# Shaping a minibinder for a Desulfovibrionales response regulator

The target is a response regulator from Desulfovibrionales, possibly a single domain of it: MIIKDNLLNKDNIAVLLVDDEEALLTSLQRRLQLRGFNVFVANRGEEALGLAREENIDVAVLDVKMPGMDGRELLLALKQEHPDMQIIIQTGHGTFDPGDPEIADKIFSCLAKPCDFSLLKQTIVNAYTNKSSSSSSGSFES

The starting minibinder has 71 residues: SARERRERLAEIFNKIDDALYERFQELKKRAEEEGDEEAKKEAEAIKALMMALYDIAAKLKKKLKEEEEQQ

Backbone model:
């Protein structure tokens, strides 16, 4: 018997994808939805913040380079409003420093862009598992 | 069981999606790097196929879940 998906309870993982490339967002959303994730998408920082307030987001995947709001600004705002949210950063440039003391304890992982889909999927699951274990002392909700 | 059928179908859909996406990325890269118009047209056809795959999977998952709830 294979019970991997049941043990991970993937149908309940709420994922917020933030990227200014709408075609990429649509593709990733549908691919993750095919694998049982509950996926929300935003192509602007303001929209991402709005979705995070309306929905219980477990994991956010943020592109650093977006028009308007800096990915660093969005990261800080999301963590301030939702301390338990696990944040994964995607970066194609060396201008984002994940070792910066102001942000290092606020991100779960930093991934290169482009990123292999299998790696992204596993990182989302690992981030969710990290959230659950840190909040699991007699509580069933995060 | 119905749950086992859903899990097997999901594995099949995942494999098809992975193969289509790999081909899509290959074609998109050639279209962008070499200006290959035929690769661009093929990439759009593959994308349409992936979207159809997702719609079919969603409908089948919904139908199987409804059958489980009515049993």
């Amino acid at each position: 018997m294979i019970i991997k998906d049941n043990l991970l309870n993937k149908d309940n993982i709420a994922v917020l994808l933030v990227d200014d490339e709408e075609a990429l967002l649509t593709s990733l959303q549908r691919r993750l939805q095919l694998r049982g994730f509950n996926v929300f998408v935003a192509n602007r920082g303001e929209e991402a913040l709005g979705l995070a307030r309306e929905e219980n987001i477990d994991v956010a995947v943020l592109d650093v380079k977006m028009p308007g709001m800096d990915g660093r600004e969005l990261l800080l705002a999301l963590k301030q409003e939702h301390p338990d949210m696990q944040i994964i950063i995607q970066t194609g440039h060396g201008t984002f420093d994940p070792g910066d003391p102001e942000i290092a304890d606020k991100i779960f992982s930093c991934l290169a862009k482009p990123c292999d889909f299998s790696l992204l999927k596993q990182t989302i699951v690992n981030a969710y598992t990290n959230k659950s274990s840190s909040s699991s002392s007699g509580s069933f909700e995060s | 069981s119905a749950r086992e059928r859903r899990e097997r179908l999901a594995e099949i859909f995942n494999k098809i999606d992975d193969a289509l996406y790999e081909r899509f990325q290959e074609l998109k890269k050639r279209a962008e790097e070499e200006g290959d118009e035929e690769a661009k047209k093929e990439a759009e056809a593959i994308k349409a196929l992936m979207m159809a795959l997702y719609d079919i999977a969603a409908k089948l998952k919904k139908k199987l879940k409804e059958e489980e709830e009515q049993q």

Every structure and binding effect described here is predicted by computation rather than measured.

## Design 1: arginine in place of Glu11, asparagine in place of Tyr21, tyrosine in place of Lys47

Problem: Is predicted binding lost with these three substitutions in the binder?

Solution: No, it's gained. In the binder's first helix, Asn21 rests against target Arg31 as the tyrosine does, and position 11 makes no lasting contact either way. In the second helix, Tyr47 grazes target Ala23 and Thr26, where lysine grazes only Ala23. These small differences don't explain the gain. All three substitutions enter the working design.

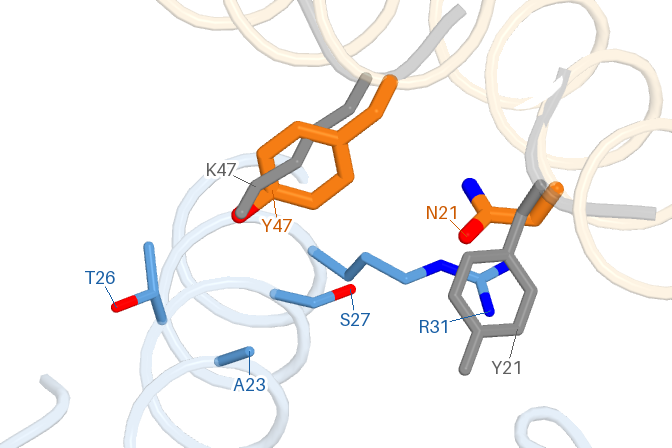
Asparagine in place of Tyr21 and tyrosine in place of Lys47, with old side chains gray, new ones orange, and target Ala23, Thr26, Ser27 and Arg31 blue. Throughout, dashed lines are the polar contacts of just the one model drawn; only those that persist from model to model count as bonds in the text.

## Design 2: histidine in place of Asn14, methionine in place of Gln25

Problem: This first-helix pair: keep or toss, binding-wise?

Solution: Either. Predicted binding is about the same. His14 still lies against target Arg35 and also reaches Leu34, but lacks asparagine's backbone hydrogen bond with Arg35. Met25 adds a nonpolar contact with target Leu24. Gains and losses may cancel, and the working design stays as it is.

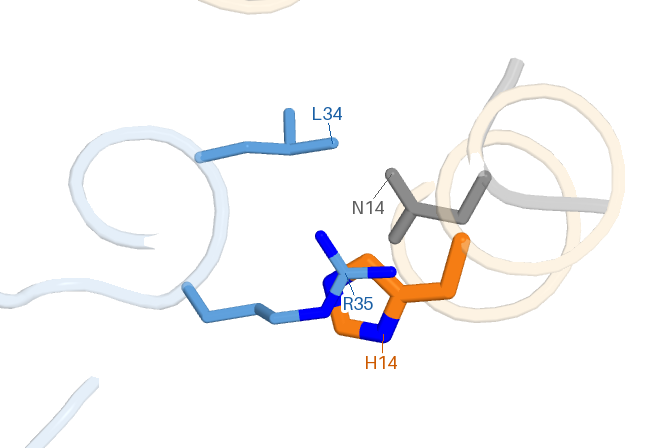
Histidine in place of Asn14, with target Leu34 and Arg35.

## Design 3: threonine in place of Asp17, tyrosine in place of Met51

Problem: What's the predicted binding outcome of these two substitutions?

Solution: A large reduction, and the binder can no longer be placed reliably. Asp17, in the first helix, forms salt bridges with target Arg31 and Arg35, which neutral threonine cannot do. Met51, in the second, only brushes target Thr26 and Arg30. The lost charge is the likelier cause, though the bulky tyrosine may contribute. Neither is kept.

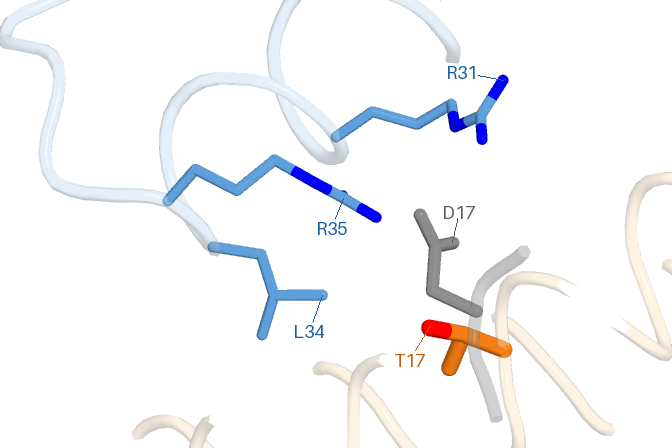
Threonine in place of Asp17, overlaid on the earlier pose, with target Arg31, Leu34 and Arg35.

## Design 4: phenylalanine in place of Arg6, arginine in place of Lys28

Problem: Is this variant predicted to strengthen or weaken binding to the target?

Solution: Predicted to strengthen it. Lys28, late in the first helix, has no steady partner, whereas Arg28 forms a salt bridge with target Glu21 and leans on Leu24. The binder shifts, gaining a hydrogen bond from Asn21 to target Ser27 and contact between Phe24 and target Ala23, while Asp17 leaves target Leu34. Position 6 remains unengaged, so arginine's longer reach plausibly helps, although it isn't tested alone. Both substitutions join the working design.

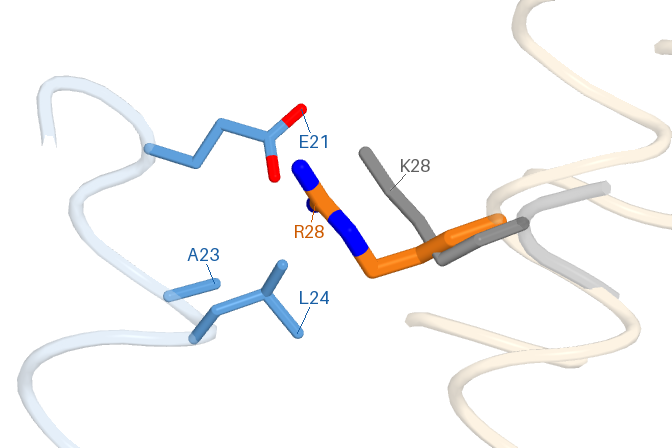
Arginine in place of Lys28, the old binder overlaid on the new pose, with target Glu21, Ala23 and Leu24.

## Design 5: histidine in place of Asn14

Problem: Is binding lost with histidine in place of Asn14 on its own?

Solution: Yes, predicted binding declines sharply. His14 presses against target Leu34 and Arg35, but the binder moves: Asn21 loses its bond to target Ser27, and Phe24 leaves target Ala23 and Leu24. The ring seems to win local contact at the expense of the helix farther along. Design 2's milder result may reflect its Met25 or its different starting pose. Asn14 stays.

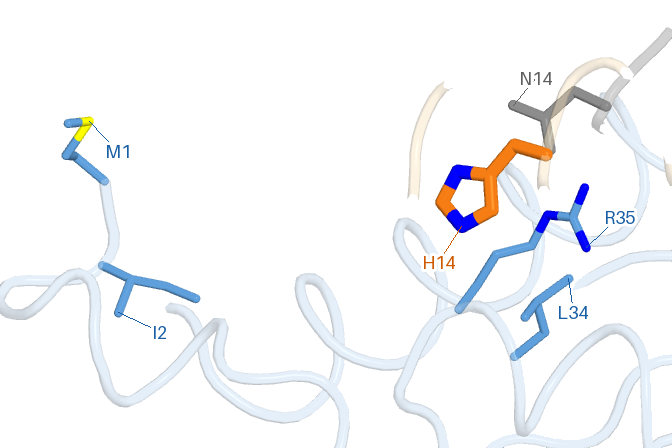
Histidine in place of Asn14, with target Met1, Ile2, Leu34 and Arg35.

## Design 6: arginine in place of Lys61

Problem: Arginine in place of Lys61: keep or toss, binding-wise?

Solution: Toss; predicted binding worsens greatly. Lys61, in the second helix, donates a hydrogen bond to the backbone of target Leu34. Arginine merely skims target Gln33 and Leu34, and the binder shifts, losing first-helix contacts with target Ala23, Leu24 and Ser27. The charge is unchanged, so lysine's compact tip probably fits this backbone better.

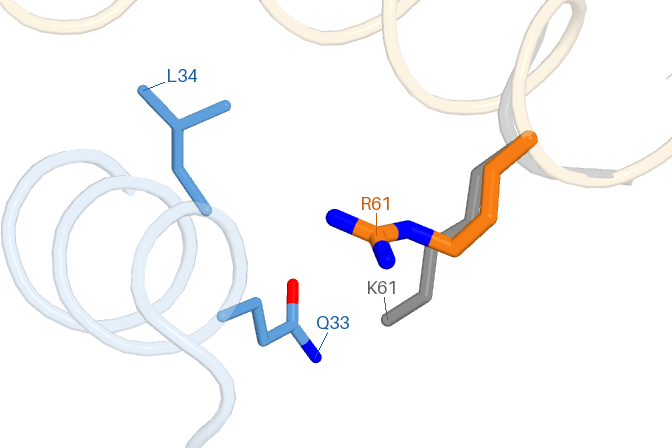
Arginine in place of Lys61, the old binder overlaid on the new pose, with target Gln33 and Leu34.

## Design 7: threonine in place of Asn21

Problem: What's the binding outcome of threonine in place of Asn21?

Solution: A predicted reduction. Threonine still touches target Arg31 but forfeits asparagine's hydrogen bonds to Ser27 and Arg31. Its hydroxyl sits closer to the main chain and probably cannot span both partners as the amide does. New contacts from the binder's Phe6 and Tyr47 don't compensate, so Asn21 remains.

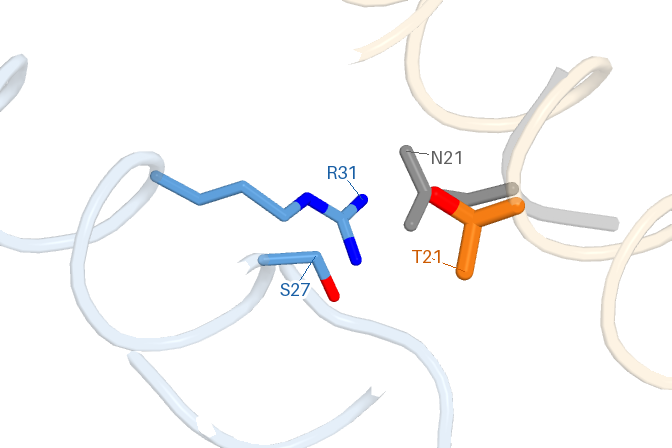
Threonine in place of Asn21, with target Ser27 and Arg31.

## Design 8: arginine in place of Phe6, tryptophan in place of Tyr54, tyrosine in place of Lys61

Problem: Is this trio predicted to strengthen or weaken binding?

Solution: Predicted to weaken it severely, with no dependable arrangement of the complex. In the working design, Tyr54 of the second helix lies across target Arg30, Arg31 and Leu34, Lys61 bonds to the target's backbone, and Phe6 has no steady contact. Either new ring could be a poor fit, but their effects can't be separated. All three substitutions are dropped.

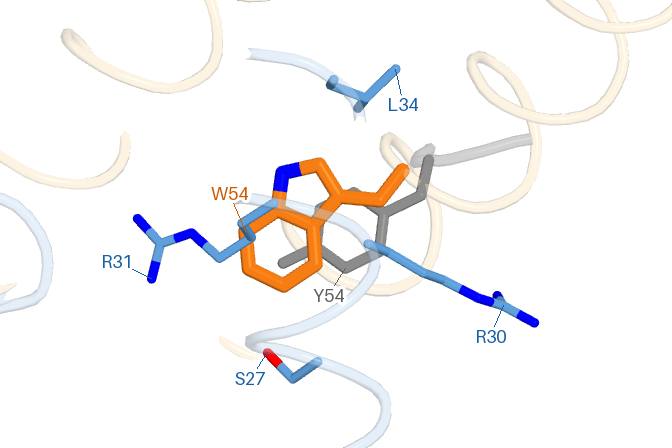
Tryptophan in place of Tyr54, with target Ser27, Arg30, Arg31 and Leu34.

## Design 9: leucine in place of Phe6, phenylalanine in place of Asn21, tyrosine in place of Ala57

Problem: Is binding lost with these three substitutions?

Solution: Yes, modelled binding declines steeply. Phe21 touches target Leu24, Ser27, Leu28 and Arg31, but cannot make asparagine's hydrogen bonds. Tyr57 meets target Leu34, which alanine already reaches, and Leu6 has no regular partner. The pose changes, perhaps to accommodate the added bulk, and broader contact evidently need not mean a better fit. None is retained.

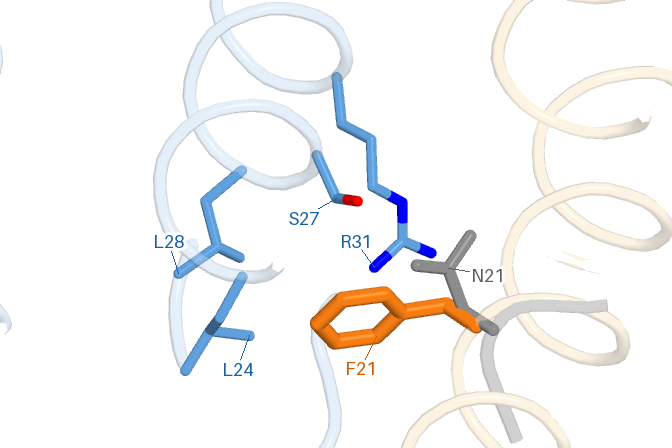
Phenylalanine in place of Asn21, with target Leu24, Ser27, Leu28 and Arg31.

## Design 10: serine in place of Ala57, histidine in place of Lys61

Problem: This second-helix pair: keep or toss, binding-wise?

Solution: Toss; predicted binding is much worse, and the binder's position becomes uncertain. Both original residues engage target Leu34, Ala57 by packing and Lys61 by a hydrogen bond to its backbone. Serine brings polarity to a greasy contact, and histidine is shorter than lysine and mostly uncharged. Either could be responsible.

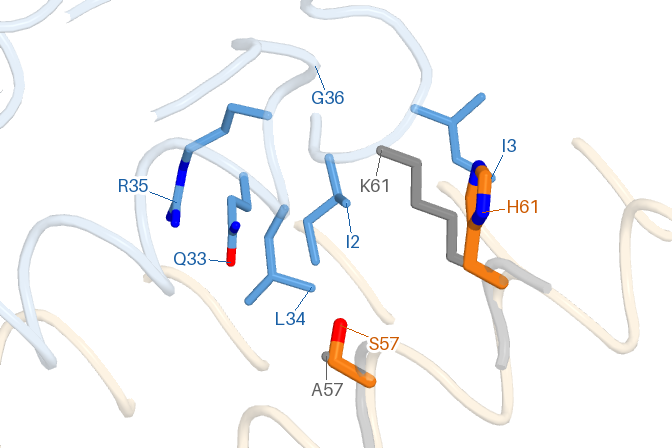
Histidine in place of Lys61 and serine in place of Ala57, overlaid on the earlier pose, with target residues including Gln33, Leu34 and Arg35.

## Design 11: tyrosine in place of Phe6, alanine in place of Arg11, aspartate in place of Phe24

Problem: What's the binding outcome of these first-helix substitutions?

Solution: A large predicted reduction. Phe24 covers target Ala23 and Leu24, whereas aspartate finds no stable contact. The binder shifts, and Arg28 loses its salt bridge with target Glu21. Positions 6 and 11 are unengaged before and after, so suspicion falls on offering a charge to a nonpolar patch. The working design is unchanged.

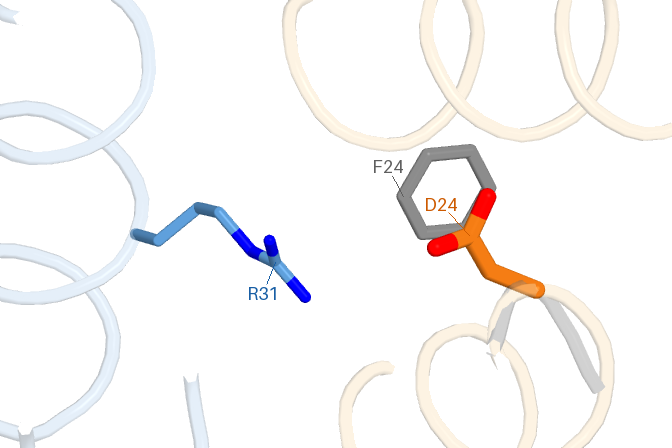
Aspartate in place of Phe24, the old binder overlaid on the new pose, with target Arg31.

## Design 12: tyrosine in place of Ala10, threonine in place of Asn14, phenylalanine in place of Tyr47

Problem: Is this variant predicted to strengthen or weaken binding?

Solution: Predicted to weaken it greatly. Tyr10 newly reaches target Leu7, Leu8 and Leu34, and Thr14 settles against target Leu34 and Arg35. But the binder moves: Phe47 only grazes target Ala23, where tyrosine packs, Phe24 leaves that same alanine, and Asn21 loses its bond to target Ser27. As in design 5, gains at one end may unseat the other. None carries forward.

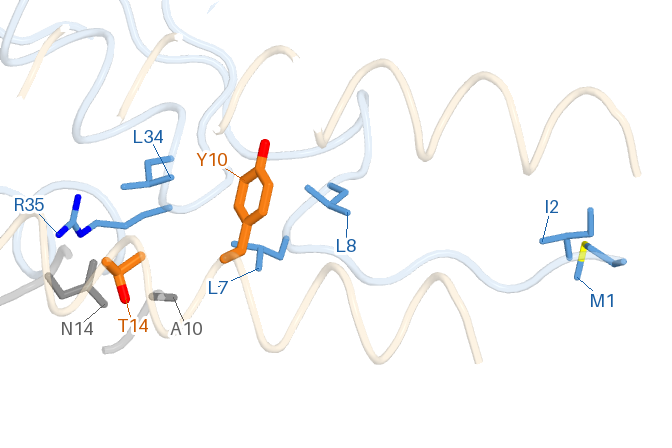
Threonine in place of Asn14 and tyrosine in place of Ala10, with target residues including Leu7, Leu8, Leu34 and Arg35.

## Design 13: alanine in place of Phe24

Problem: Is binding lost with alanine in place of Phe24?

Solution: Yes, predicted binding falls a long way, and no trustworthy pose emerges. A methyl group presumably cannot cover target Ala23 and Leu24 as the ring does. Removing the ring is therefore costly even without the charge introduced in design 11. Alanine is rejected.

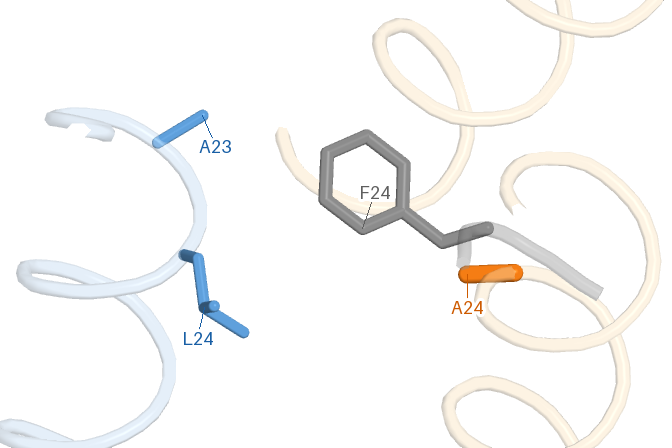
Alanine in place of Phe24, with target Ala23 and Leu24.

## Design 14: tryptophan in place of Phe24

Problem: Tryptophan in place of Phe24: keep or toss, binding-wise?

Solution: Keep; predicted binding improves. Tryptophan holds on to target Ala23 and Leu24 and extends to Ser27, so the larger ring probably covers this patch more fully. Elsewhere, Tyr47 gains a hydrogen bond to the backbone of target Ala23, and Arg3 and Phe6 reach target Leu8 and Leu7, though Gln25 lets go of target Leu24. Trp24 enters the working design.

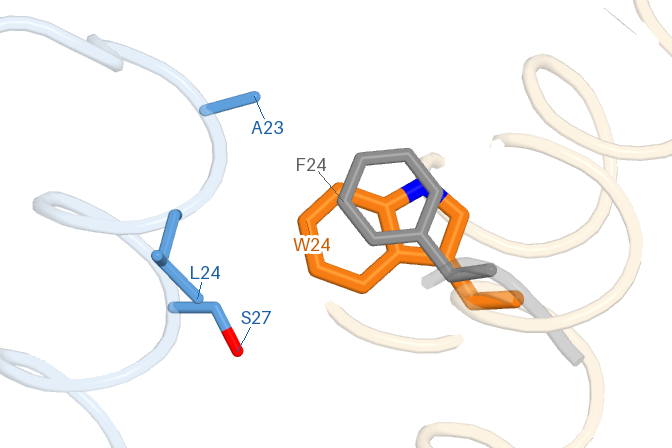
Tryptophan in place of Phe24, with target Ala23, Leu24 and Ser27.

## Design 15: serine in place of Ala10, arginine in place of Lys61

Problem: What's the binding outcome of this pair?

Solution: A predicted reduction. In the working design, Ala10 now sits against Leu7 in a target loop, and Lys61 bonds to the backbones of target Leu7 and Leu34. Serine loses the leucine contact, arginine bonds instead to the backbone of target Gln33, and Asn21 loses its bond to target Arg31. Either substitution may contribute, and both are discarded.

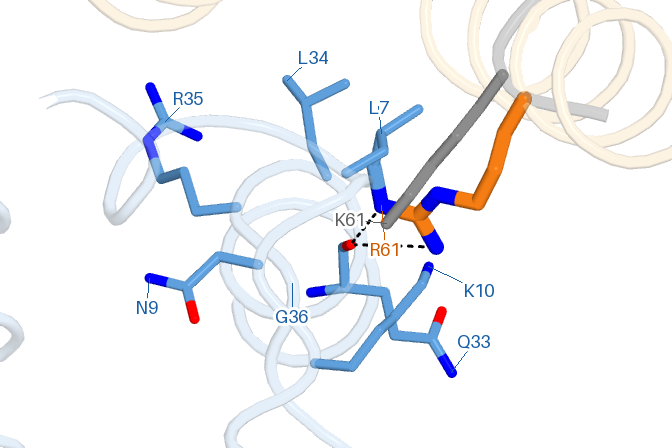
Arginine in place of Lys61, with target residues including Leu7, Gln33 and Leu34.

## Design 16: phenylalanine in place of Tyr54

Problem: Is phenylalanine in place of Tyr54 predicted to strengthen or weaken binding?

Solution: Predicted to weaken it drastically, leaving the binder's placement in doubt. Only a hydroxyl is removed, and Tyr54 shows no hydrogen bond to the target, just packing against Arg30, Arg31 and Leu34. The contacts don't explain so large a loss. Tyr54 stays.

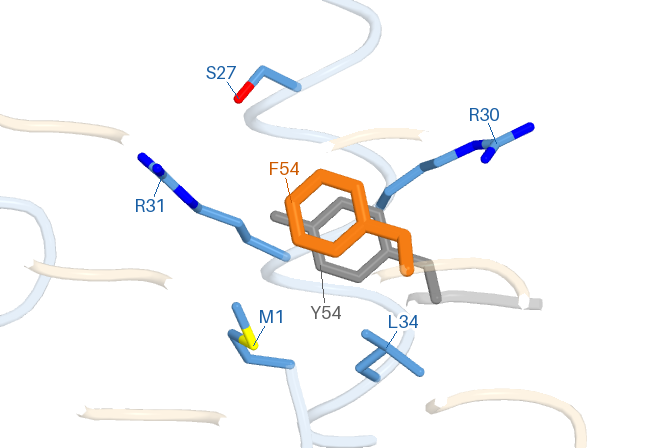
Phenylalanine in place of Tyr54, with target residues including Arg30, Arg31 and Leu34.

## Design 17: arginine in place of Lys61

Problem: Is binding lost with arginine in place of Lys61, now that the binder carries Trp24?

Solution: Yes, predicted binding declines, though less steeply than in design 6. Arginine touches target Leu7 and bonds to the backbone of Gln33, but gives up lysine's bonds to the backbones of target Leu7 and Leu34. That bridge between loop and helix appears to matter, and its loss could also account for design 15. Lys61 remains.

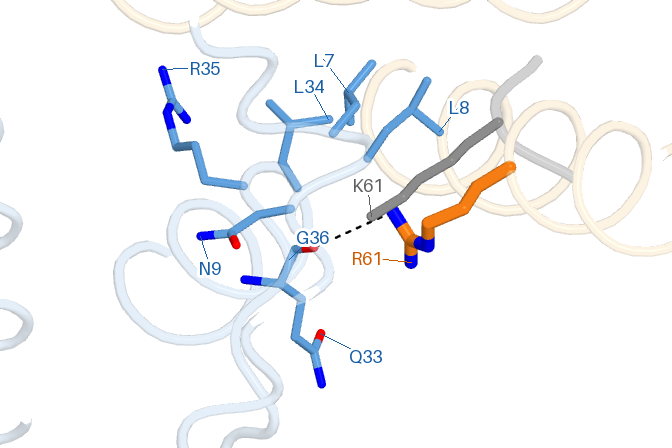
Arginine in place of Lys61, with target residues including Leu7, Leu8, Gln33 and Leu34.

## Design 18: valine in place of Tyr54

Problem: Valine in place of Tyr54: keep or toss, binding-wise?

Solution: Toss; computed binding worsens sharply. Valine keeps contact with target Arg30 but loses Arg31 and Leu34, and the binder's Asn21 no longer bonds to target Ser27. A short, branched side chain apparently cannot span the neighbouring helical turns that tyrosine covers.

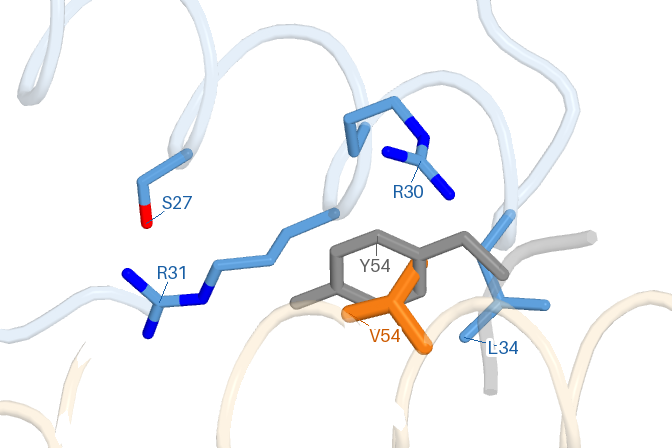
Valine in place of Tyr54, with target Ser27, Arg30, Arg31 and Leu34.

## What this target wants from a binder

The best overall is design 14, predicted to bind far better than the start and with a confidently modelled interface. It carries Phe6, Arg11, Asn21, Trp24, Arg28 and Tyr47.

Its sequence is: SARERFERLARIFNKIDDALNERWQELRKRAEEEGDEEAKKEAEAIYALMMALYDIAAKLKKKLKEEEEQQ

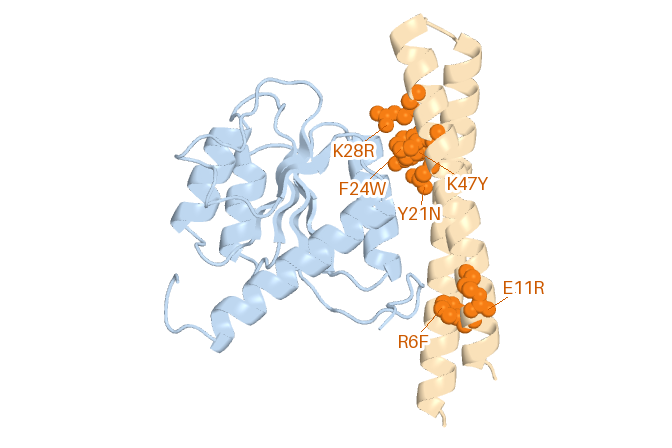
The final complex, with the target pale blue, the binder pale orange and side chains that differ from the start as orange spheres.

The predictions favor two binder helices that cover the target from Glu21 to Arg35 and reach its loop at Leu7 and Leu8. On the first helix, they favor a large aromatic at position 24, tryptophan over phenylalanine, against target Ala23, Leu24 and Ser27. Asparagines at 14 and 21 supply hydrogen bonds to target Arg35, Ser27 and Arg31. Complementary charges also appear useful, with Asp17 facing target Arg31 and Arg35, and Arg28 facing target Glu21, although neither is tested alone.

On the second helix, the predictions favor tyrosine at 54, across target Arg30, Arg31 and Leu34, and lysine at 61, bonded to the target's backbone. Position 57 probably does best small and nonpolar.

They argue against a small or acidic residue at binder position 24, and against extra bulk around positions 10 and 14 that may unseat the rest of the helix. Even conservative substitutions deserve caution: phenylalanine in place of Tyr54 and arginine in place of Lys61 each reduce predicted binding on their own.